How does a protein grip a surface where greasy side chains sit right beside polar groups that are at home in water? It has to cover the former closely while leaving the latter either wet or paired with a partner. That is the problem posed by the carrier domain of D-lysergyl-peptide-synthetase subunit 2, from Epichloe festucae var. lolii.

Here is the target: APQTTTEKLLQQYFARVLNIPVEQVGADDHFFQRGGDSLTAMKLVAMARKDKHKLTVQDIFDSPRLSALACVVRSGK

And here is our starting nanobody: QVQLVESGGGLVQAGGSLRLACIASGRISSTDVMAWFRQAPGKEREFVAAIIWVEDFTYYGESVKGRFTISRDNAKNTVYLQMNRLKPEDTAVYFCAAGGLSYRGRGWEIRAGFWGQGTQVTVSS

Predicted starting complex, target first:
């Protein structure tokens, strides 16, 4: 299960763009293996930027597991 | 309704270069990925490279990273694949594709998209 604040944030984003219940999103989930694609990755990046988090489509492709991706997300401050 | 036509394939010596082009007829969505795949005889289709409009983003298969460069000219609806330092194992039919780039257990693929007819690239030793 997601543990950190950033992992819980990504859990919400994964759930939303993948259209799956948030409680079914685990920390080891691979974005693309859970049904993600380039379009949903772009949507996730757009949500993160709206919430002032720095995340790129490249980040998702390079680190597609939720826990690994959480390590590269930067807060906009 | 979208057709993709590849060109630029041919015979080249190992170490040489080729530039492939993929011209789209019709409108490609700004959120679509344009990608190159290849298939050697007797092998499964393999992801080569992809480019996305929304981000300044390119993505490459491990076997071509550092040697191939994908680019696009949005005004001409064209995607290019610059292939440098070619090796005999790069010999394949190269396909252009447009759509959503997704991963299935065996590799990357294009979902709900369009494919070209392919262009042959042959690299001799």
């Amino acid at each position: 299960a997601p543990q950190t604040t950033t992992e819980k944030l990504l859990q919400q984003y994964f759930a939303r763009v993948l259209n799956i219940p948030v409680e079914q999103v685990g920390a080891d989930d691979h974005f693309f293996q859970r049904g993600g694609d380039s379009l949903t990755a772009m949507k996730l990046v757009a949500m993160a930027r709206k919430d002032k988090h720095k995340l790129t489509v490249q980040d998702i492709f390079d680190s597609p597991r939720l826990s690994a991706l959480a390590c590269v997300v930067r807060s906009g401050k | 309704q979208v057709q993709l036509v590849e060109s630029g394939g041919g015979l080249v010596q190992a170490g040489g270069s080729l530039r492939l082009a993929c011209i789209a007829s019709g409108r490609i969505s700004s959120t679509d990925v344009m990608a190159w795949f290849r298939q050697a005889p007797g092998k499964e289709r393999e992801f080569v490279a992809a480019i996305i409009w929304v981000e300044d983003f390119t993505y490459y298969g491990e076997s071509v990273k550092g040697r191939f460069t994908i680019s696009r000219d949005n005004a001409k609806n064209t995607v290019y694949l610059q292939m440098n330092r070619l090796k005999p194992e790069d010999t394949a039919v190269y396909f252009c594709a447009a759509g959503g780039l997704s991963y299935r257990g065996r590799g990357w693929e294009i979902r709900a998209g369009f494919w070209g007819q392919g262009t042959q690239v042959t690299v001799s030793s």

We number each chain sequentially, without an antibody scheme. The target's helices offer hydrophobic F32, L39, M42, V57 and F61 among polar Q33, S38, Q58 and D62, and a loop adds G35, G36 and D37.

Every structure here is computationally predicted, and every outcome is calculated at its interface rather than measured. Replacements are always in the binder, and each variant is built on and compared with the best design so far, which we call the template.

## Variant 1: Y59E/L101I

We begin with Y59E/L101I. Both original residues lean on the target's F61, and the backbone of L101 also hydrogen-bonds to the target's S38. The pair is predicted to diminish binding, so the starting design remains our template.

The variant cannot be placed reliably, which leaves us reasoning from chemistry. Glutamate brings charge next to a hydrophobic ring, while isoleucine branches close to a backbone that needs to approach the target. Either could be responsible.

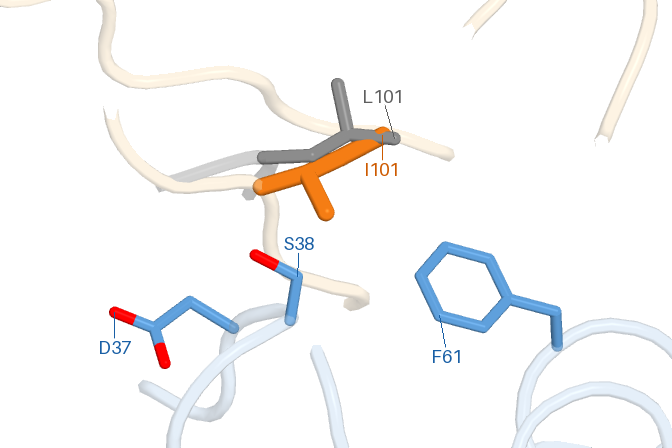
L101I is shown with the variant laid onto the template's pose, the old side chain in gray, the new in orange, and target D37, S38 and F61 in blue. The close-ups each come from a single predicted structure, whose polar contacts are dashed; a bond that most other predictions lack is treated as absent in the text.

## Variant 2: I52M

In CDR2, I52 rests against the target's M42, and we try I52M. This replacement is predicted to boost binding and enters the template.

Methionine meets both M42 and V57 of the target. Its flexible, unbranched chain probably settles more comfortably against this hydrophobic patch.

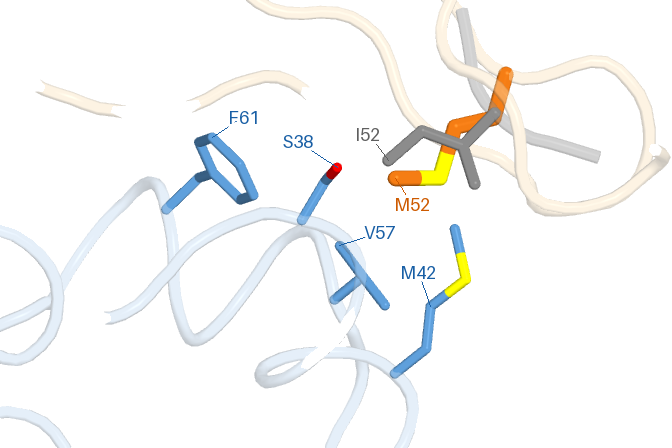
I52M is shown with target S38, M42, V57 and F61.

## Variant 3: F57H/T58N

Further along that loop, F57 lies against target V57, Q58 and F61, and T58 makes a backbone hydrogen bond to target Q58. What does F57H/T58N do? It is predicted to diminish binding sharply, and we set it aside.

No dependable binding geometry emerges. A smaller, more polar ring may suit the patch poorly, although we cannot separate its effect from the asparagine's.

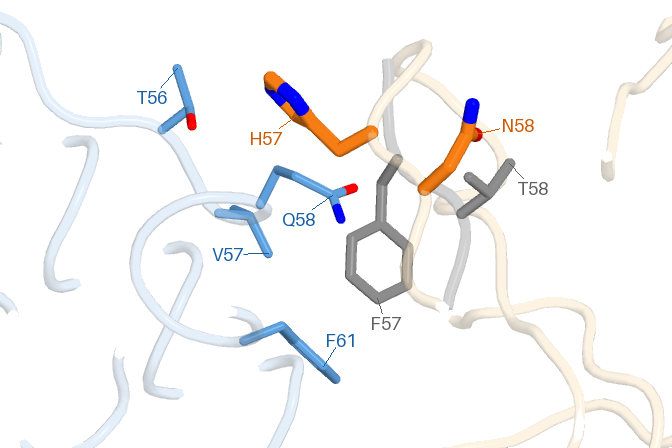
F57H/T58N appears beside target T56, V57, Q58 and F61.

## Variant 4: T58R

T58R changes just the threonine whose backbone bonds to the target's Q58. The prediction is a boost in binding, so R58 joins M52 in the template.

The backbone hydrogen bond persists and no new partner appears, so the contacts do not explain the gain.

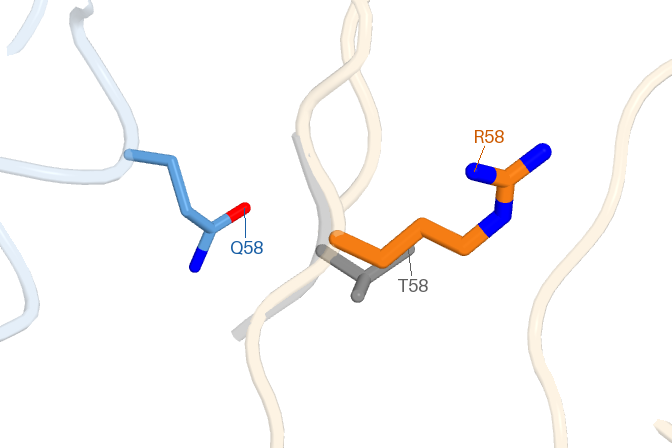
T58R is shown with target Q58.

## Variant 5: R58L/L101S/Y103L

Next comes R58L/L101S/Y103L. In the template, R58 bonds to target Q58, L101 engages target S38 and F61, and Y103 grazes target F32 and Q33. Binding is predicted to diminish greatly, and the template stays.

We get no trustworthy complex to inspect. Serine could in principle keep the backbone hydrogen bonds, but it cannot supply leucine's hydrophobic surface. That is one plausible cause among three replacements.

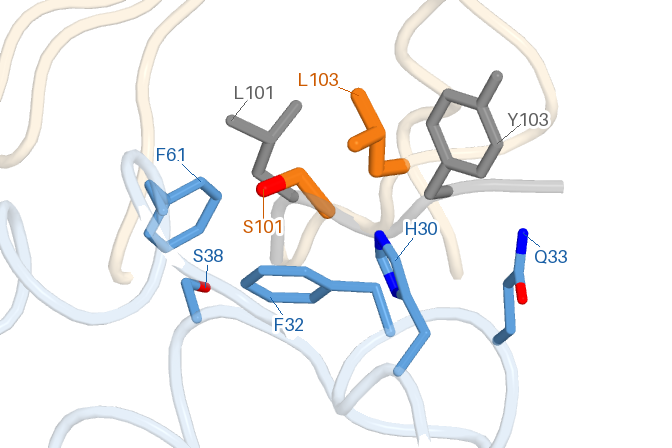
L101S/Y103L is drawn with target H30, F32, Q33, S38 and F61.

## Variant 6: D56N/S102K/W108Y

Now consider D56N/S102K/W108Y. D56 brushes target Q58, S102 sits against target D37, and W108 spans target F32 and F61. Together these replacements are predicted to diminish binding, so none is kept.

Y108 holds on to the target's F61 but loses F32. K102 only skims target D37, forming no salt bridge, N56 stays marginal, and M52 gains contact with target S38. Reduced aromatic coverage is a reasonable suspect.

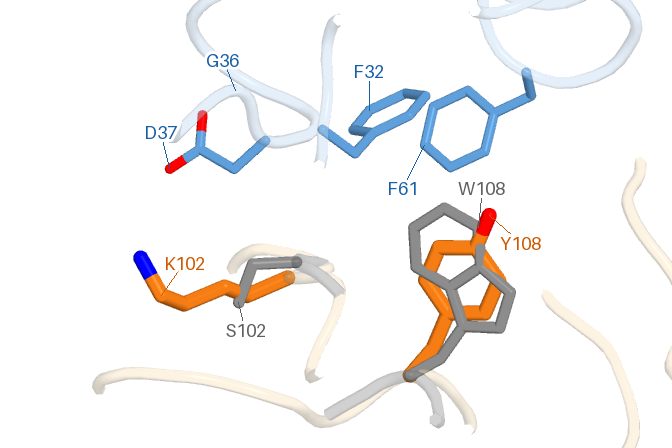
W108Y/S102K appears with target F32, G36, D37 and F61.

## Variant 7: M52I

M52I restores isoleucine where methionine touches the target's M42 and V57. Going back is predicted to diminish binding, and methionine stays.

Notice that isoleucine reaches both target residues this time. Methionine's advantage therefore seems to lie in how well it fits, a difference that the mere presence of a contact cannot capture.

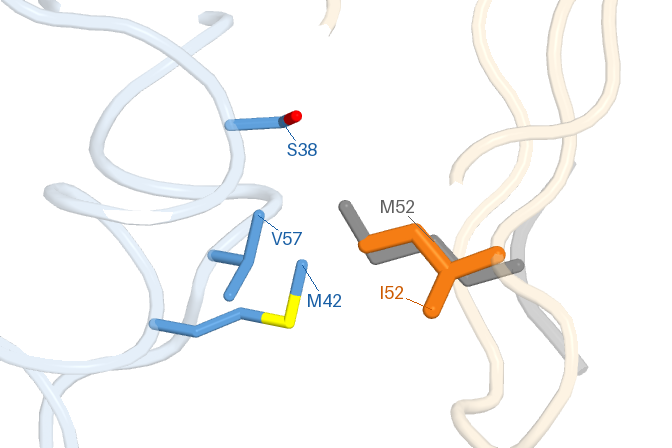
M52I is shown against target S38, M42 and V57.

## Variant 8: V33P/M52Y/D56E

V33P/M52Y/D56E alters the same methionine, next to target M42 and V57, along with V33 and D56, which lightly touch target S38 and Q58 respectively. The combination is predicted to diminish binding severely, and we discard it.

Where this variant would sit is uncertain. Proline may distort the end of CDR1, or tyrosine may crowd the space that methionine fills.

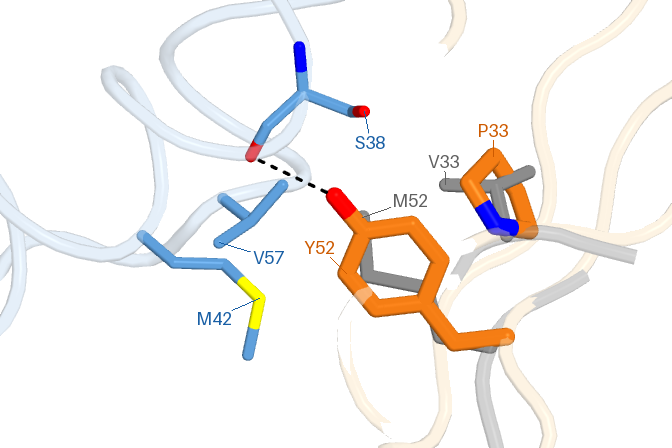
M52Y/V33P is drawn near target S38, M42 and V57.

## Variant 9: T31W/M52F/S102R

With T31W/M52F/S102R, three side chains grow. Beforehand, T31 touches target M42, M52 touches target M42 and V57, and S102 touches target D37. Predicted binding diminishes, leaving the template as it is.

Yet those contacts all survive, while W31 adds the target's L39 and F52 adds its S38. The contacts do not account for the loss; perhaps the added bulk fits only with strain.

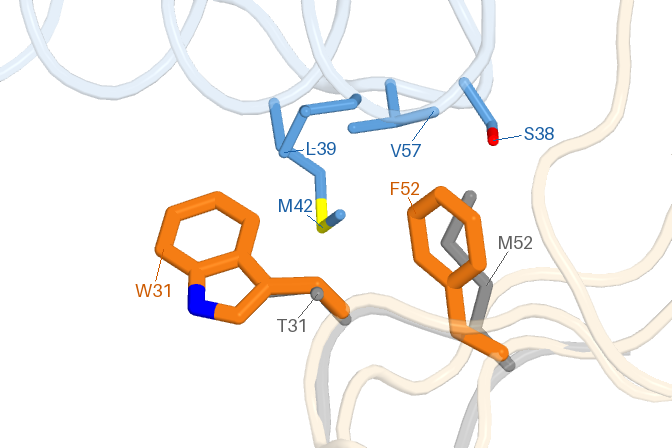
M52F/T31W appears with target S38, L39, M42 and V57.

## Variant 10: F57L

F57L exchanges the ring lying on target V57, Q58 and F61 for an aliphatic side chain. This is predicted to diminish binding, so we keep phenylalanine.

Leucine reaches the same residues, and the binder's E55 picks up target M42. Presumably a broad, flat ring covers the patch better than a smaller, branched group.

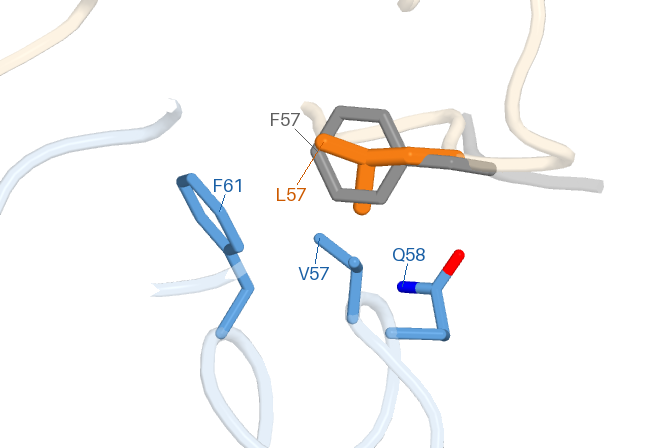
F57L is shown with target V57, Q58 and F61.

## Variant 11: W108F

In CDR3, W108 contacts the target's F32 and F61, and the single replacement is W108F. The smaller ring is predicted to diminish binding, and tryptophan remains.

Phenylalanine still meets both partners, but probably covers less of them. That reading also fits the earlier variant with tyrosine here.

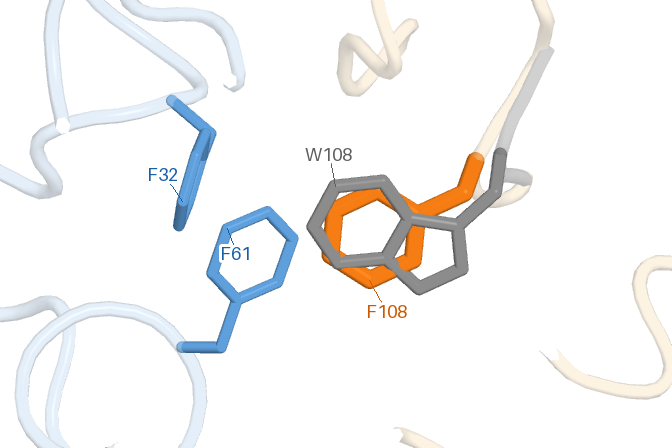
W108F is drawn beside target F32 and F61.

## Variant 12: F57V

We return to the phenylalanine facing target V57, Q58 and F61, now with F57V. Valine is predicted to diminish binding steeply and is not adopted.

Unlike the leucine variant, this one has no reliable placement. A still shorter side chain may simply fail to span the patch.

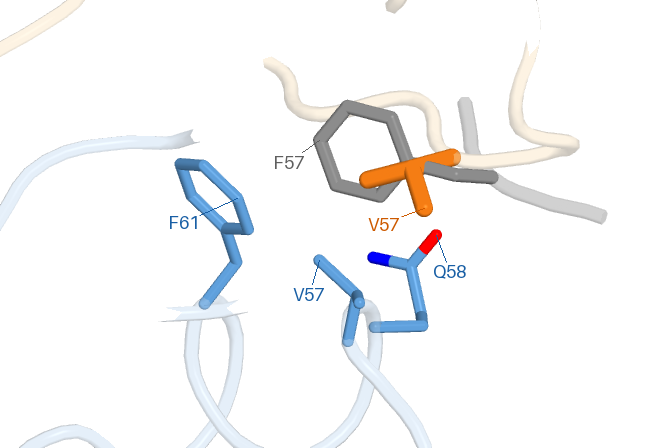
F57V appears with target V57, Q58 and F61.

## Variant 13: G100Q/Y103W

G100Q/Y103W changes two CDR3 residues with only glancing contacts, G100 to target S38 and Y103 to target F32 and Q33. The pair is predicted to boost binding, and both go into the template.

Q100 hydrogen-bonds to the target's S38 and to the backbone of its L39, while also resting against that leucine. W103 settles onto target F32. New polar pairing and fuller aromatic contact could each help, and we cannot divide the credit.

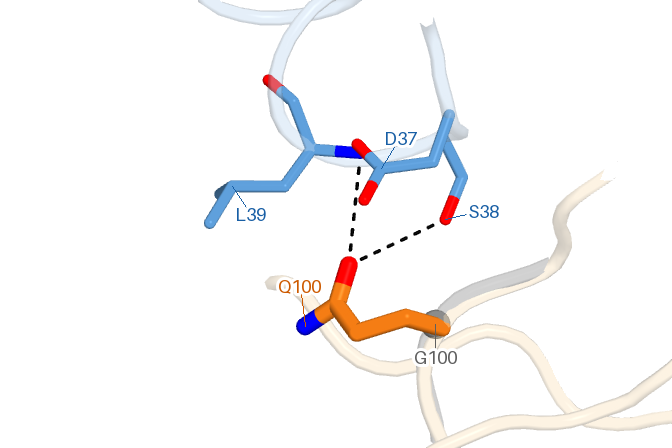
G100Q is shown with target D37, S38 and L39.

## Variant 14: F57L/Y59F/L101V

F57L/Y59F/L101V changes three residues that share the target's F61. F57 also meets target V57 and Q58, and L101 bonds to target S38. Here binding is predicted to diminish drastically, so we carry nothing forward.

The modelled complex is too uncertain to read. Each replacement looks conservative, but F57L is already unfavorable alone, and trimming its partners may further loosen the enclosure around the target's ring.

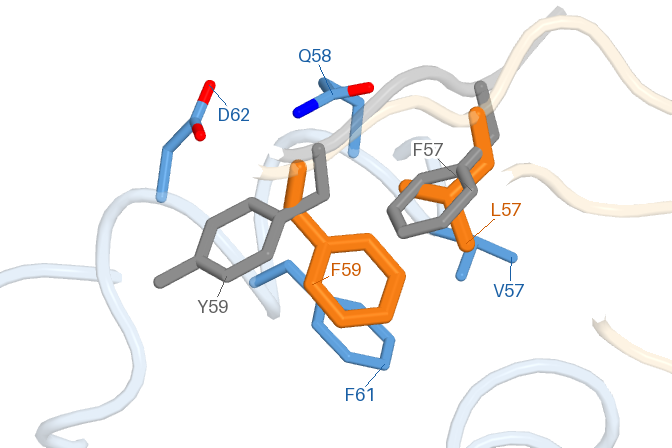
F57L/Y59F is drawn with target V57, Q58, F61 and D62.

## Variant 15: F57L/L101Y/S102T

In F57L/L101Y/S102T, one side chain shrinks and two grow. F57 covers target V57, Q58 and F61, L101 engages target S38 and F61, and S102 now just brushes target G36 and D37. This set is predicted to diminish binding heavily, and the template stands.

Again no convincing arrangement appears. Beyond the cost of F57L, a bulky tyrosine might push the CDR3 backbone away from the target's S38.

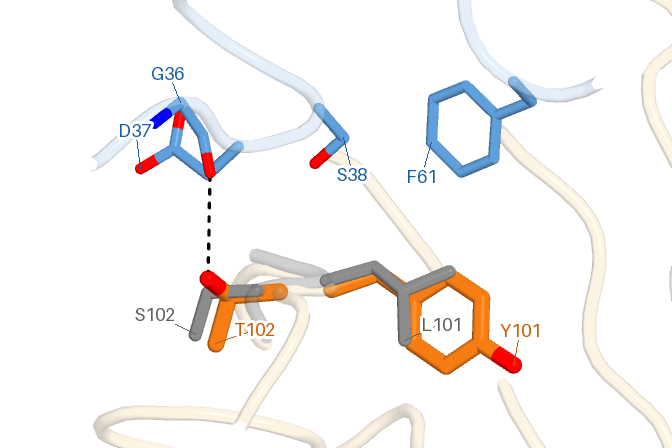
L101Y/S102T appears near target G36, D37, S38 and F61.

## Variant 16: F57Q

F57Q puts an amide in place of the ring against target V57, Q58 and F61. We see predicted binding diminish by a wide margin, and we retain F57.

There are no dependable new contacts to describe. Glutamine likely gives up hydrophobic coverage and is costly to bury, consistent with the earlier histidine-containing variant.

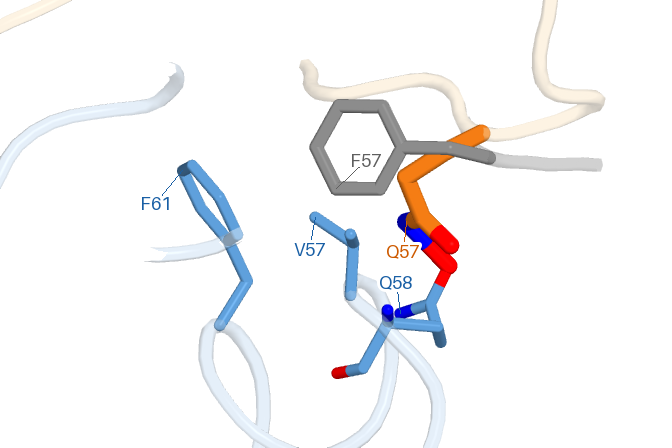
F57Q is shown beside target V57, Q58 and F61.

## Variant 17: D56Q/Q100H/S102G

Take D56Q/Q100H/S102G. Q100 hydrogen-bonds to target S38 and the L39 backbone, whereas D56 grazes target Q58 and S102 grazes target G36 and D37. The trio is predicted to boost binding and gives us a new template.

H100 loses those hydrogen bonds but stays against target L39, and Q56 and G102 remain peripheral. Elsewhere, the binder's R111 gains a hydrogen bond to the backbone of target G35. Glycine may let CDR3 rearrange, though no single replacement is isolated.

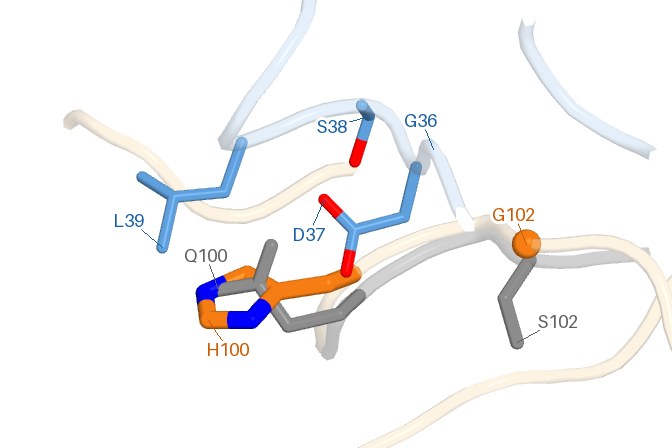
Q100H/S102G is drawn with target G36, D37, S38 and L39.

## Variant 18: T31V/D32S/R106G

In T31V/D32S/R106G, only T31 starts with steady partners, the target's L39 and M42. These replacements are predicted to boost binding, and all are kept.

S32 now nestles against the target's S38 and hydrogen-bonds to it, while H100 gains contact with target D37. Neither V31 nor G106 touches the target consistently. A small, neutral hydroxyl may suit the neighborhood of that acidic target residue better than aspartate does, but the other replacements may contribute too.

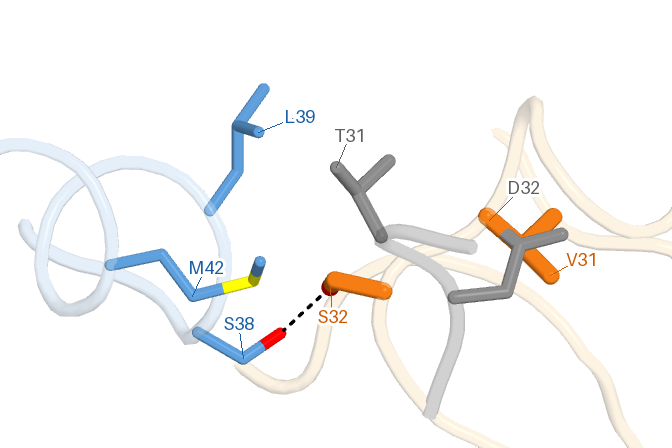
D32S/T31V appears with target S38, L39 and M42.

## What this target asks of a binder

The best design overall carries T31V/D32S/I52M/D56Q/T58R/G100H/S102G/Y103W/R106G. Together these are predicted to boost binding greatly over the start, and the interface is modelled with confidence.

Its sequence is: QVQLVESGGGLVQAGGSLRLACIASGRISSVSVMAWFRQAPGKEREFVAAIMWVEQFRYYGESVKGRFTISRDNAKNTVYLQMNRLKPEDTAVYFCAAGHLGWRGGGWEIRAGFWGQGTQVTVSS

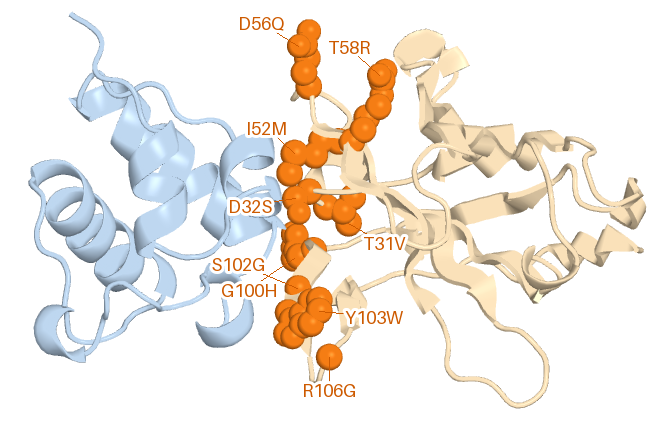
The whole final complex shows the target in pale blue and the binder in pale orange, with side chains that differ from the start as orange spheres.

The predictions favor a hydrophobic collar around the target's F61, built from binder F57, Y59, L101 and W108. Single replacements support phenylalanine at 57, tryptophan at 108 and, nearby, flexible methionine at 52 against target M42 and V57. The case for Y59 and L101, and for W103 on target F32 and Q33, rests on combined changes.

Around that collar, they favor satisfied polar groups. The backbones of binder R58 and L101 bond to target Q58 and S38 respectively, and the binder's small S32 also pairs with that serine. Binder H100 lies against target D37 and L39, while binder R111 bonds to the backbone of target G35 and G36 and forms a salt bridge with D37.

They disfavor smaller or polar side chains at binder position 57, a smaller ring at 108, and the combinations that disturb L101 or put an aromatic ring at 52. On this surface, predicted binding seems to depend more on how well a side chain fits than on how many residues it touches.